Variants of a minibinder against a bacterial DUF4186 domain-containing protein

Target sequence: MMPFQPDVLWRRLQTSPFRARFRLNAKDQTYLDGKGLPLILSHARDFIDRRLAAAHPKNDGKQTPMRGHPVFVAQHATATCCRSCLEKWHGIPQGVALNEQQKEYIVQAIALWLVRRGGAREMSGANIFDPDRGL

Starting binder sequence, 63 residues: SLDDLSPEEKERLFDAISGRYFSQVDLIEELAKTGIIPDPAEAERLKDAIDAIMTDLHAWYHQ

A model of the two together, with the target as the first chain:
Amino acid sequence: MMPFQPDVLWRRLQTSPFRARFRLNAKDQTYLDGKGLPLILSHARDFIDRRLAAAHPKNDGKQTPMRGHPVFVAQHATATCCRSCLEKWHGIPQGVALNEQQKEYIVQAIALWLVRRGGAREMSGANIFDPDRGL
Amino acid sequence: SLDDLSPEEKERLFDAISGRYFSQVDLIEELAKTGIIPDPAEAERLKDAIDAIMTDLHAWYHQ
Repeated sequence: MMPFQPDVLWRRLQTSPFRARFRLNAKDQTYLDGKGLPLILSHARDFIDRRLAAAHPKNDGKQTPMRGHPVFVAQHATATCCRSCLEKWHGIPQGVALNEQQKEYIVQAIALWLVRRGGAREMSGANIFDPDRGL
Repeated sequence: SLDDLSPEEKERLFDAISGRYFSQVDLIEELAKTGIIPDPAEAERLKDAIDAIMTDLHAWYHQ
């Protein structure tokens, strides 16, 4: 598994025309804004546990819907949408159940995208993954 | 045959079709907004069909 390096991951994802095109629609943006990032990330943890965590999840290659929740969009944008993408993009091997460190990495990748593309912020109003903050 | 494509050809095909996916979803949403598709359930069914095609393409490309 690659270490979580948000600026490295972000730049790599932008090299993919497919990953770079994902945006929240108005309905998903409203849901994110109304629920807030902490609650949305709790949903992300539940989705990871239910859809991705098993060594051999059902619906191979089709685990994450294309639409219907801000997390689903973020998962496609960050290549955290299926086990083959997790292996290819993040070095998380197929055929072995996700451990807690791997689940946390996936949550962090989702949060990164929701902050940078979705405008999500912590309770303080700061963008914790703003590329301008530490550069 | 799609299985006969080189990796470079597969990437170009994937990029071309996936680019149209985003445009087609945007079009359906605009047609619903303007009332050309007056039934919201029909707009959702059309987007679901487009999503299913994209899901299959993504699985094919990454297999």

The site on the target combined helical residues (P17, F18, R19, R21, H76, S84, C85 and K88) with loop residues (F22, N25, G61, K62, M66, R67, C81 and C82), presenting both nonpolar and positively charged side chains. The binder faced it with helices 1 and 2. All structures and outcomes were computed rather than measured, so each statement about binding is a prediction. Each variant was made from, and compared with, the working design, meaning the best design up to that point.

1. M54->S was expected to weaken the complex with the target severely. In helix 2 of the binder, M54 had rested against target F18 and M66, whereas the serine variant could not be placed reliably on the target. Serine is short and polar, and probably could not fill the nonpolar space that methionine had occupied.

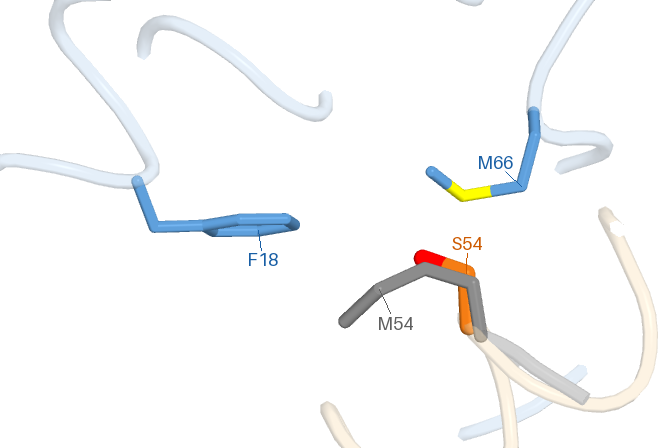
Binder mutation M54->S beside target F18 and M66, with the old side chain in gray, the new one in orange and target residues in blue. The close-ups each come from a single predicted structure, whose polar contacts are dashed; the text counts only contacts that most of the models share.

2. H58->F tended to worsen predicted binding. Binder H58, in helix 2, had touched target F18 and formed a hydrogen bond with target R19. No dependable model of the new complex emerged. Phenylalanine keeps a flat ring but is larger and lacks nitrogen atoms, so either size or lost polarity may have mattered.

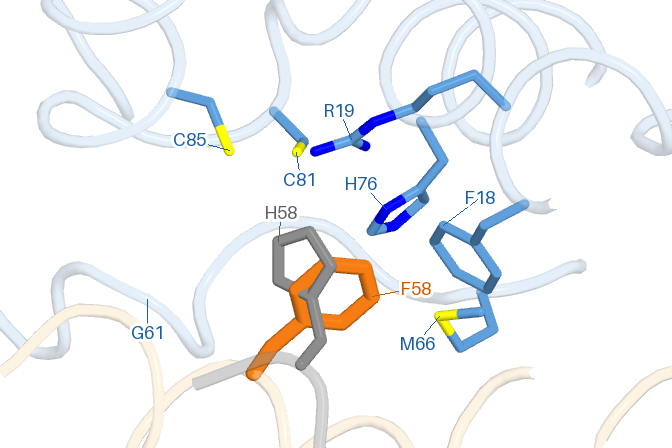
Binder mutation H58->F among target residues including F18, R19, G61 and H76.

3. Against the target, A59->P made for a worse predicted binder. A59 had lain against target K62, and the position of the mutant binder was uncertain. Proline lacks the backbone amide hydrogen needed within a helix and may have distorted the end of helix 2.

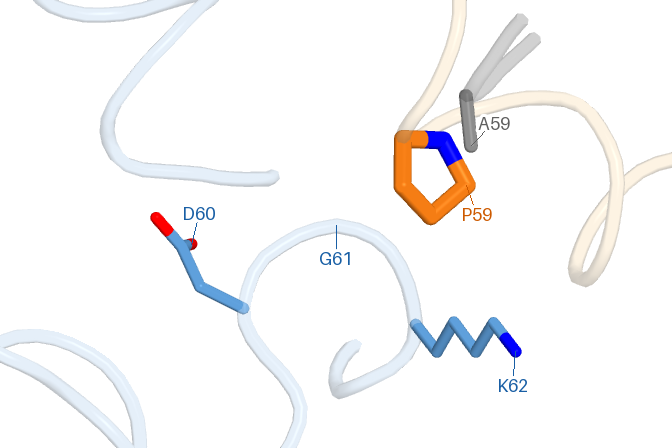
Binder mutation A59->P near target D60, G61 and K62.

4. For the T55->I variant, computed binding was on par with that of the working design. T55 in helix 2 had contacted target K62; isoleucine kept that contact and also reached target M66. The added nonpolar contact brought no evident advantage, and threonine was retained.

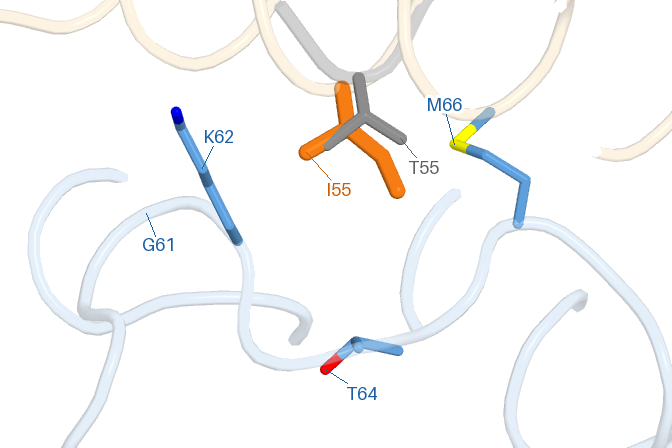
Binder mutation T55->I near target G61, K62, T64 and M66.

5. Relative to the working design, D15->N made the predicted interaction stronger. This helix 1 position leaned on target P17 both before and after, so the contacts alone did not explain the gain. A neutral amide may have been easier than a charged carboxylate to shield from water beside the proline ring. N15 was carried forward.

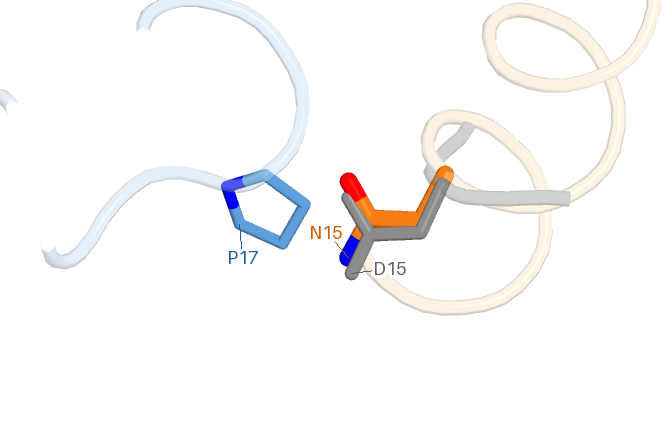
Binder mutation D15->N beside target P17.

6. F14->M + S18->F was expected to weaken the complex greatly. Binder F14 and S18, a turn apart in helix 1, had both met target F18, and the double mutant had no reliable bound arrangement. Removing a ring at position 14 may have loosened the packing, while adding one at position 18 may have crowded it. This variant could not separate the two effects.

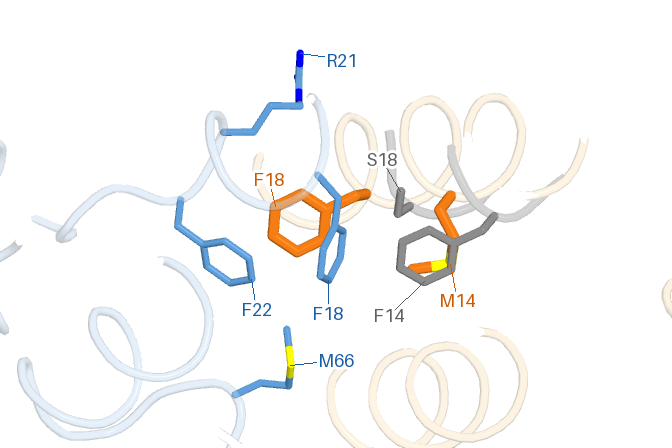
Binder mutations F14->M + S18->F with target F18, R21, F22 and M66.

7. H58->F, now in the design containing N15, worsened predicted binding sharply. Here H58 had contacted only target F18, while phenylalanine touched both F18 and R19. Elsewhere, the binder gained hydrogen bonds from its G19 backbone to target R21 and from Y61 to target K88, along with a contact between H62 and target S84. Binder N15, however, left target P17. The added contacts did not account for the decline, although their spread suggested a shift in how the binder sat.

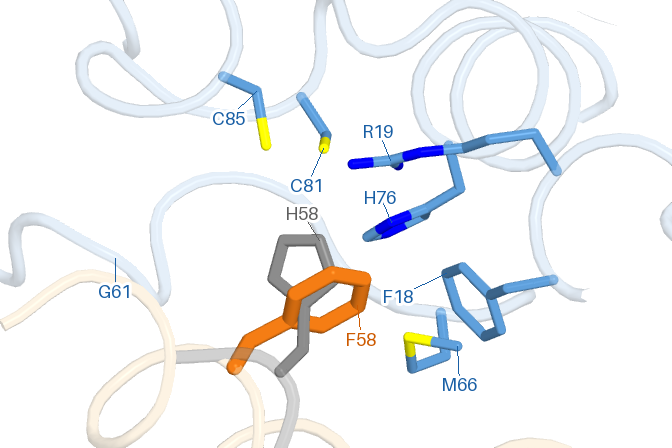
Binder mutation H58->F with surrounding target residues including F18, R19, M66 and C85.

8. Against the target, F22->E made for a far worse predicted binder. Binder F22 in helix 1 had nestled among target F18, R21 and F22; with glutamate, the complex could not be modelled with confidence. Although an acid might pair with arginine, this position appeared to need a nonpolar ring against the two target phenylalanines.

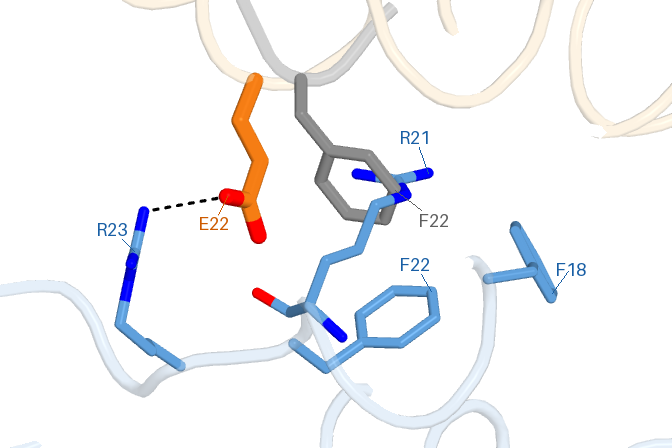
Binder mutation F22->E among target F18, R21, F22 and R23.

9. For the A59->G variant, computed binding was weaker than that of the working design. A59 had by then been resting on target G61 and K62, whereas glycine only grazed G61. Binder H58 gained a contact with target C82, and binder N15 lost its contact with target P17. Glycine removes the methyl group and, like proline, is unfavorable in helices, which may explain why both replacements fared poorly.

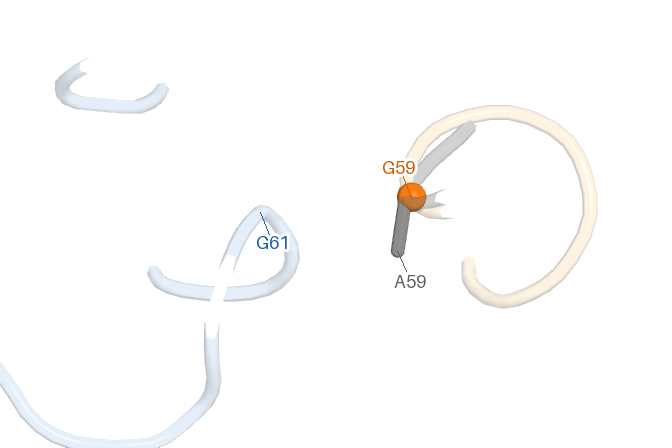
Binder mutation A59->G near target G61, with the old binder superimposed on the new pose.

10. Relative to the working design, F22->N + D51->E made the predicted interaction much weaker. Binder F22 had engaged target F18, R21 and F22, while D51 in helix 2 had touched target M66 and R67 and formed a salt bridge with the latter. The new contacts could not be assigned reliably. Because glutamate preserves the charge at position 51, loss of the ring was the likelier cause, but neither mutation was tested alone.

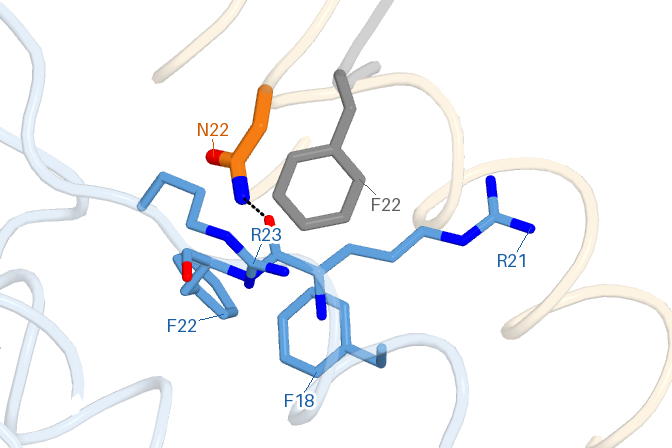
Binder mutation F22->N among target F18, R21, F22 and R23.

11. S23->D was expected to strengthen the complex with the target. S23 in helix 1 had scarcely reached target R21, whereas aspartate formed a salt bridge with it. Binder D26, one turn along, gained a salt bridge to the same arginine. The two acids plausibly held its positively charged tip beside the packing supplied by binder F22. D23 joined N15 in the working design.

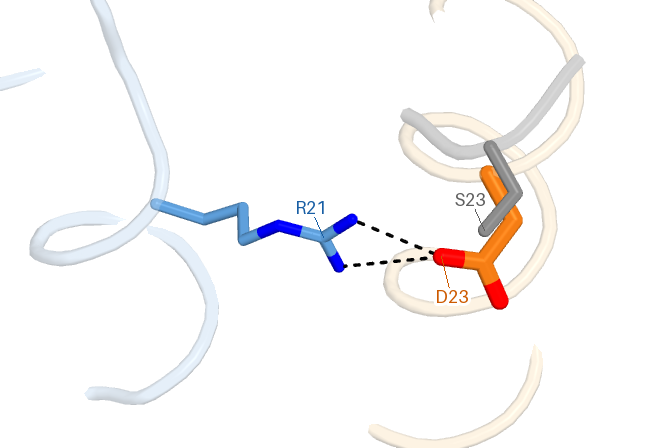
Binder mutation S23->D beside target R21.

12. D51->W tended to leave predicted binding alone. Tryptophan gave up the salt bridge to target R67, kept contact with target M66 and R67, and reached target F22. Binder H58 also met target M66, and binder Y61 formed a hydrogen bond with target K88. Meanwhile, binder Y21, K47 and M54 lost their packing against target M66, R67 and F18, respectively. Gains and losses apparently balanced, and D51 stayed.

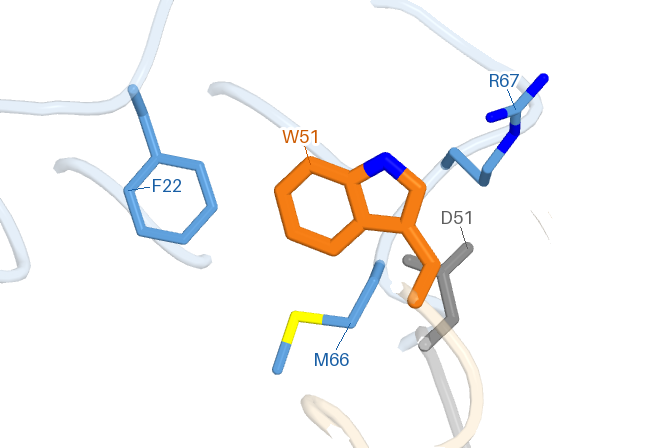
Binder mutation D51->W with target F22, M66 and R67.

13. Against the target, F22->Y made for a much poorer predicted binder. Tyrosine still touched target R21 and F22, and added both packing against target R23 and a hydrogen bond to its backbone. However, it no longer met target F18, and the salt bridge from binder D26 to target R21 disappeared. Accommodating the hydroxyl may have drawn the ring away from F18, suggesting that aromatic character alone was insufficient.

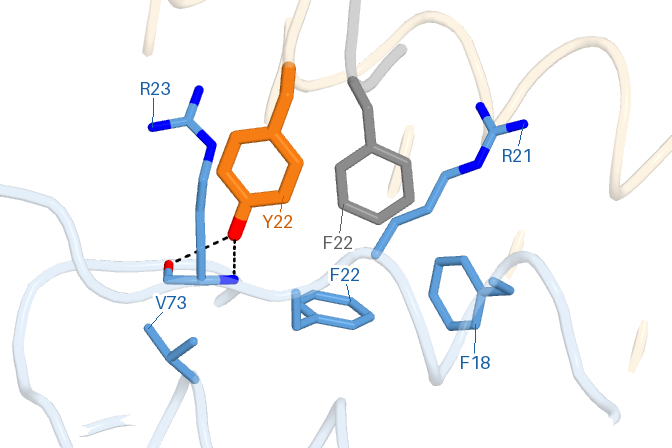
Binder mutation F22->Y among target F18, R21, F22, R23 and V73.

14. For the K47->R + A59->I variant, computed binding was about equal to that of the working design. At position 47 in helix 2, arginine lay against target R67 as lysine had, leaving two positive charges close together. Isoleucine preserved the contacts of A59 with target G61 and K62. Binder M54 lost contact with target M66, and binder H62 lost a hydrogen bond to target R19. The pair was tolerated, but neither mutation was kept.

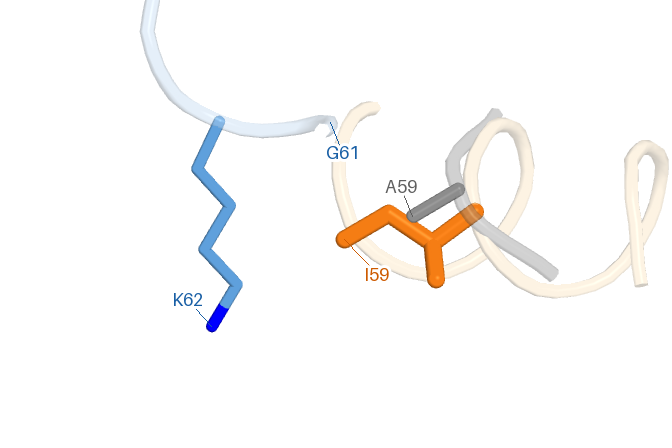
Binder mutation A59->I beside target G61 and K62.

15. Relative to the working design, G19->A + K47->L made the predicted interaction stronger. Leucine maintained the packing against target R67 without placing a like charge beside it. Position 19 only brushed target R21 as either glycine or alanine, and binder E29 gained a hydrogen bond to target N25. Relief of repulsion and a steadier helix 1 were both plausible contributions, although neither was isolated. Both mutations were carried forward.

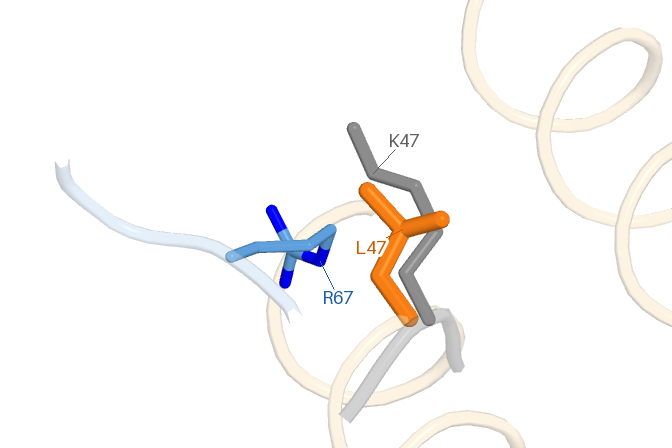
Binder mutation K47->L beside target R67.

16. D26->E was expected to leave the strength of the complex essentially unchanged. Either acid at this helix 1 position formed a salt bridge with target R21, suggesting that the flexible arginine could accommodate the extra methylene group. D26 was retained.

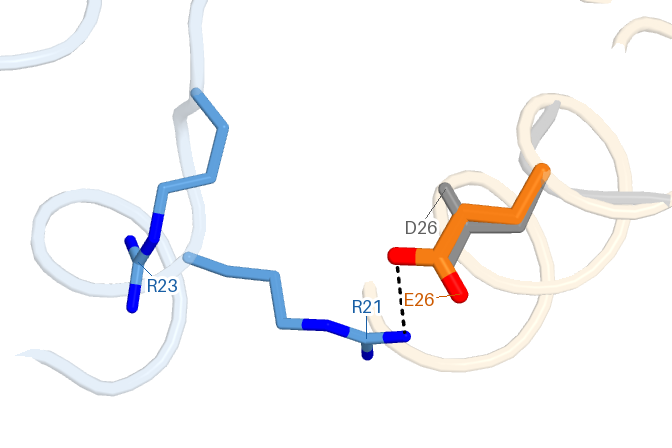
Binder mutation D26->E near target R21 and R23.

17. K33->E tended to make little difference to predicted binding. Neither lysine nor glutamate at this helix 1 position made a persistent contact with the target. The charge reversal probably lay too far from the basic residues of the site to matter, and it was not adopted.

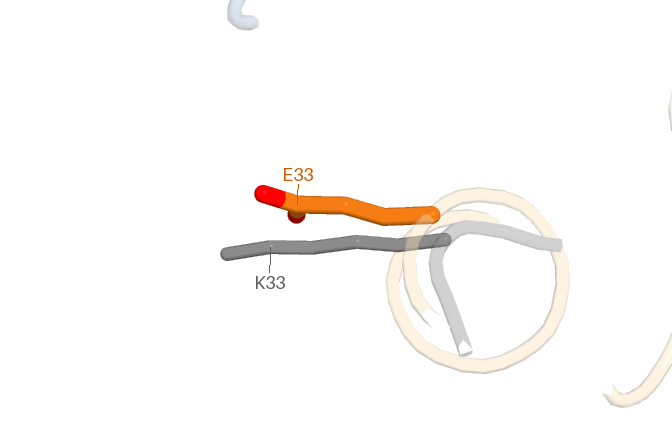
Binder mutation K33->E, with no target residue close enough to be drawn.

18. Against the target, F14->M alone made for a far worse predicted binder. Methionine still touched target F18, but binder H62, on the other helix, lost its hydrogen bond to target R19 and its backbone hydrogen bond to target S84. The rigid phenyl ring may have seated the binder in a way that a flexible chain could not. This mutation could therefore have contributed to the decline in variant 6, although the effect of S18->F remained unknown.

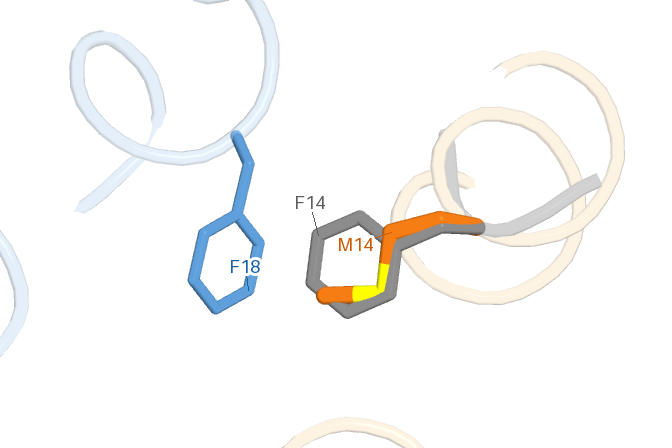
Binder mutation F14->M beside target F18.

19. For the F22->E variant, now made with A19, D23 and L47 also present, computed binding was far weaker than that of the working design. Binder F22 had still contacted target F18, R21 and F22, and glutamate again yielded no trustworthy placement. The gains made elsewhere evidently did not compensate for the missing ring.

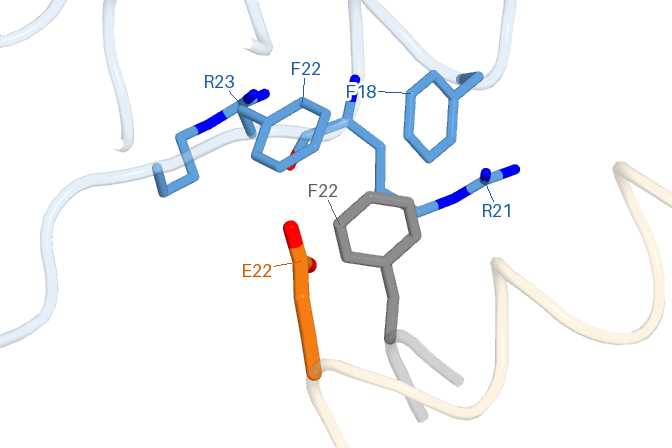
Binder mutation F22->E shown with target F18, R21, F22 and R23.

The best design overall carried D15->N + G19->A + S23->D + K47->L. Its predicted binding was far better than that of the starting design, and its interface was modelled with confidence.

Final binder sequence: SLDDLSPEEKERLFNAISARYFDQVDLIEELAKTGIIPDPAEAERLLDAIDAIMTDLHAWYHQ

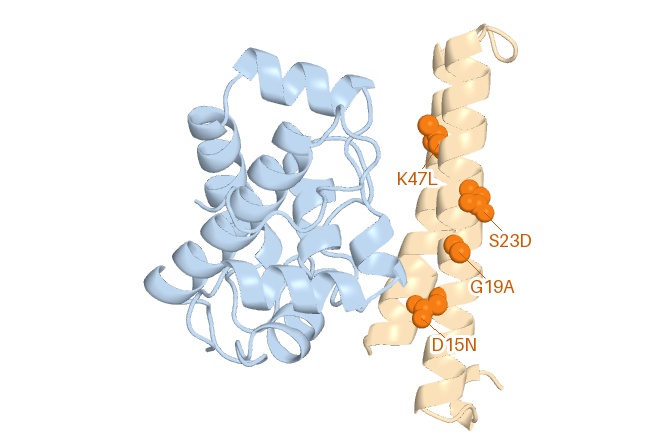
The whole final complex, with the target in pale blue, the binder in pale orange and side chains that differ from the start as orange spheres.

Taken together, the predictions favored a closely fitted nonpolar center around target F18, F22 and M66. Binder F14, S18, F22, M54 and H58 surrounded target F18, while binder Y21 and M54 covered target M66. The clearest preferences were for phenylalanine at binder positions 14 and 22, a long nonpolar side chain such as methionine at 54, and histidine over phenylalanine at 58. In the final model, H58 formed a hydrogen bond with the backbone of target G61, and nearby H62 engaged target R19, S84 and C85.

Around that center, the predictions favored acidic or neutral partners for the positive charges of the target. Binder D23 and an acid of either length at 26 paired with target R21. Binder E44, D48 and D51 paired with target R67, and D56 with target K62, although of these only D51 was varied, and it tolerated tryptophan. Neutral asparagine was preferred to aspartate at binder position 15, and leucine at 47 was favored together with alanine at 19. Isoleucine was tolerated at 55 and, in a double mutant, at 59.

The changes to avoid, according to the predictions, were a small polar residue at binder position 54, polar or charged groups at 22 (even the hydroxyl of tyrosine), methionine at 14, phenylalanine at 58, and proline or glycine at 59. Additional contacts did not by themselves indicate better predicted binding; the favored variants preserved the central side chains and adjusted the residues around them.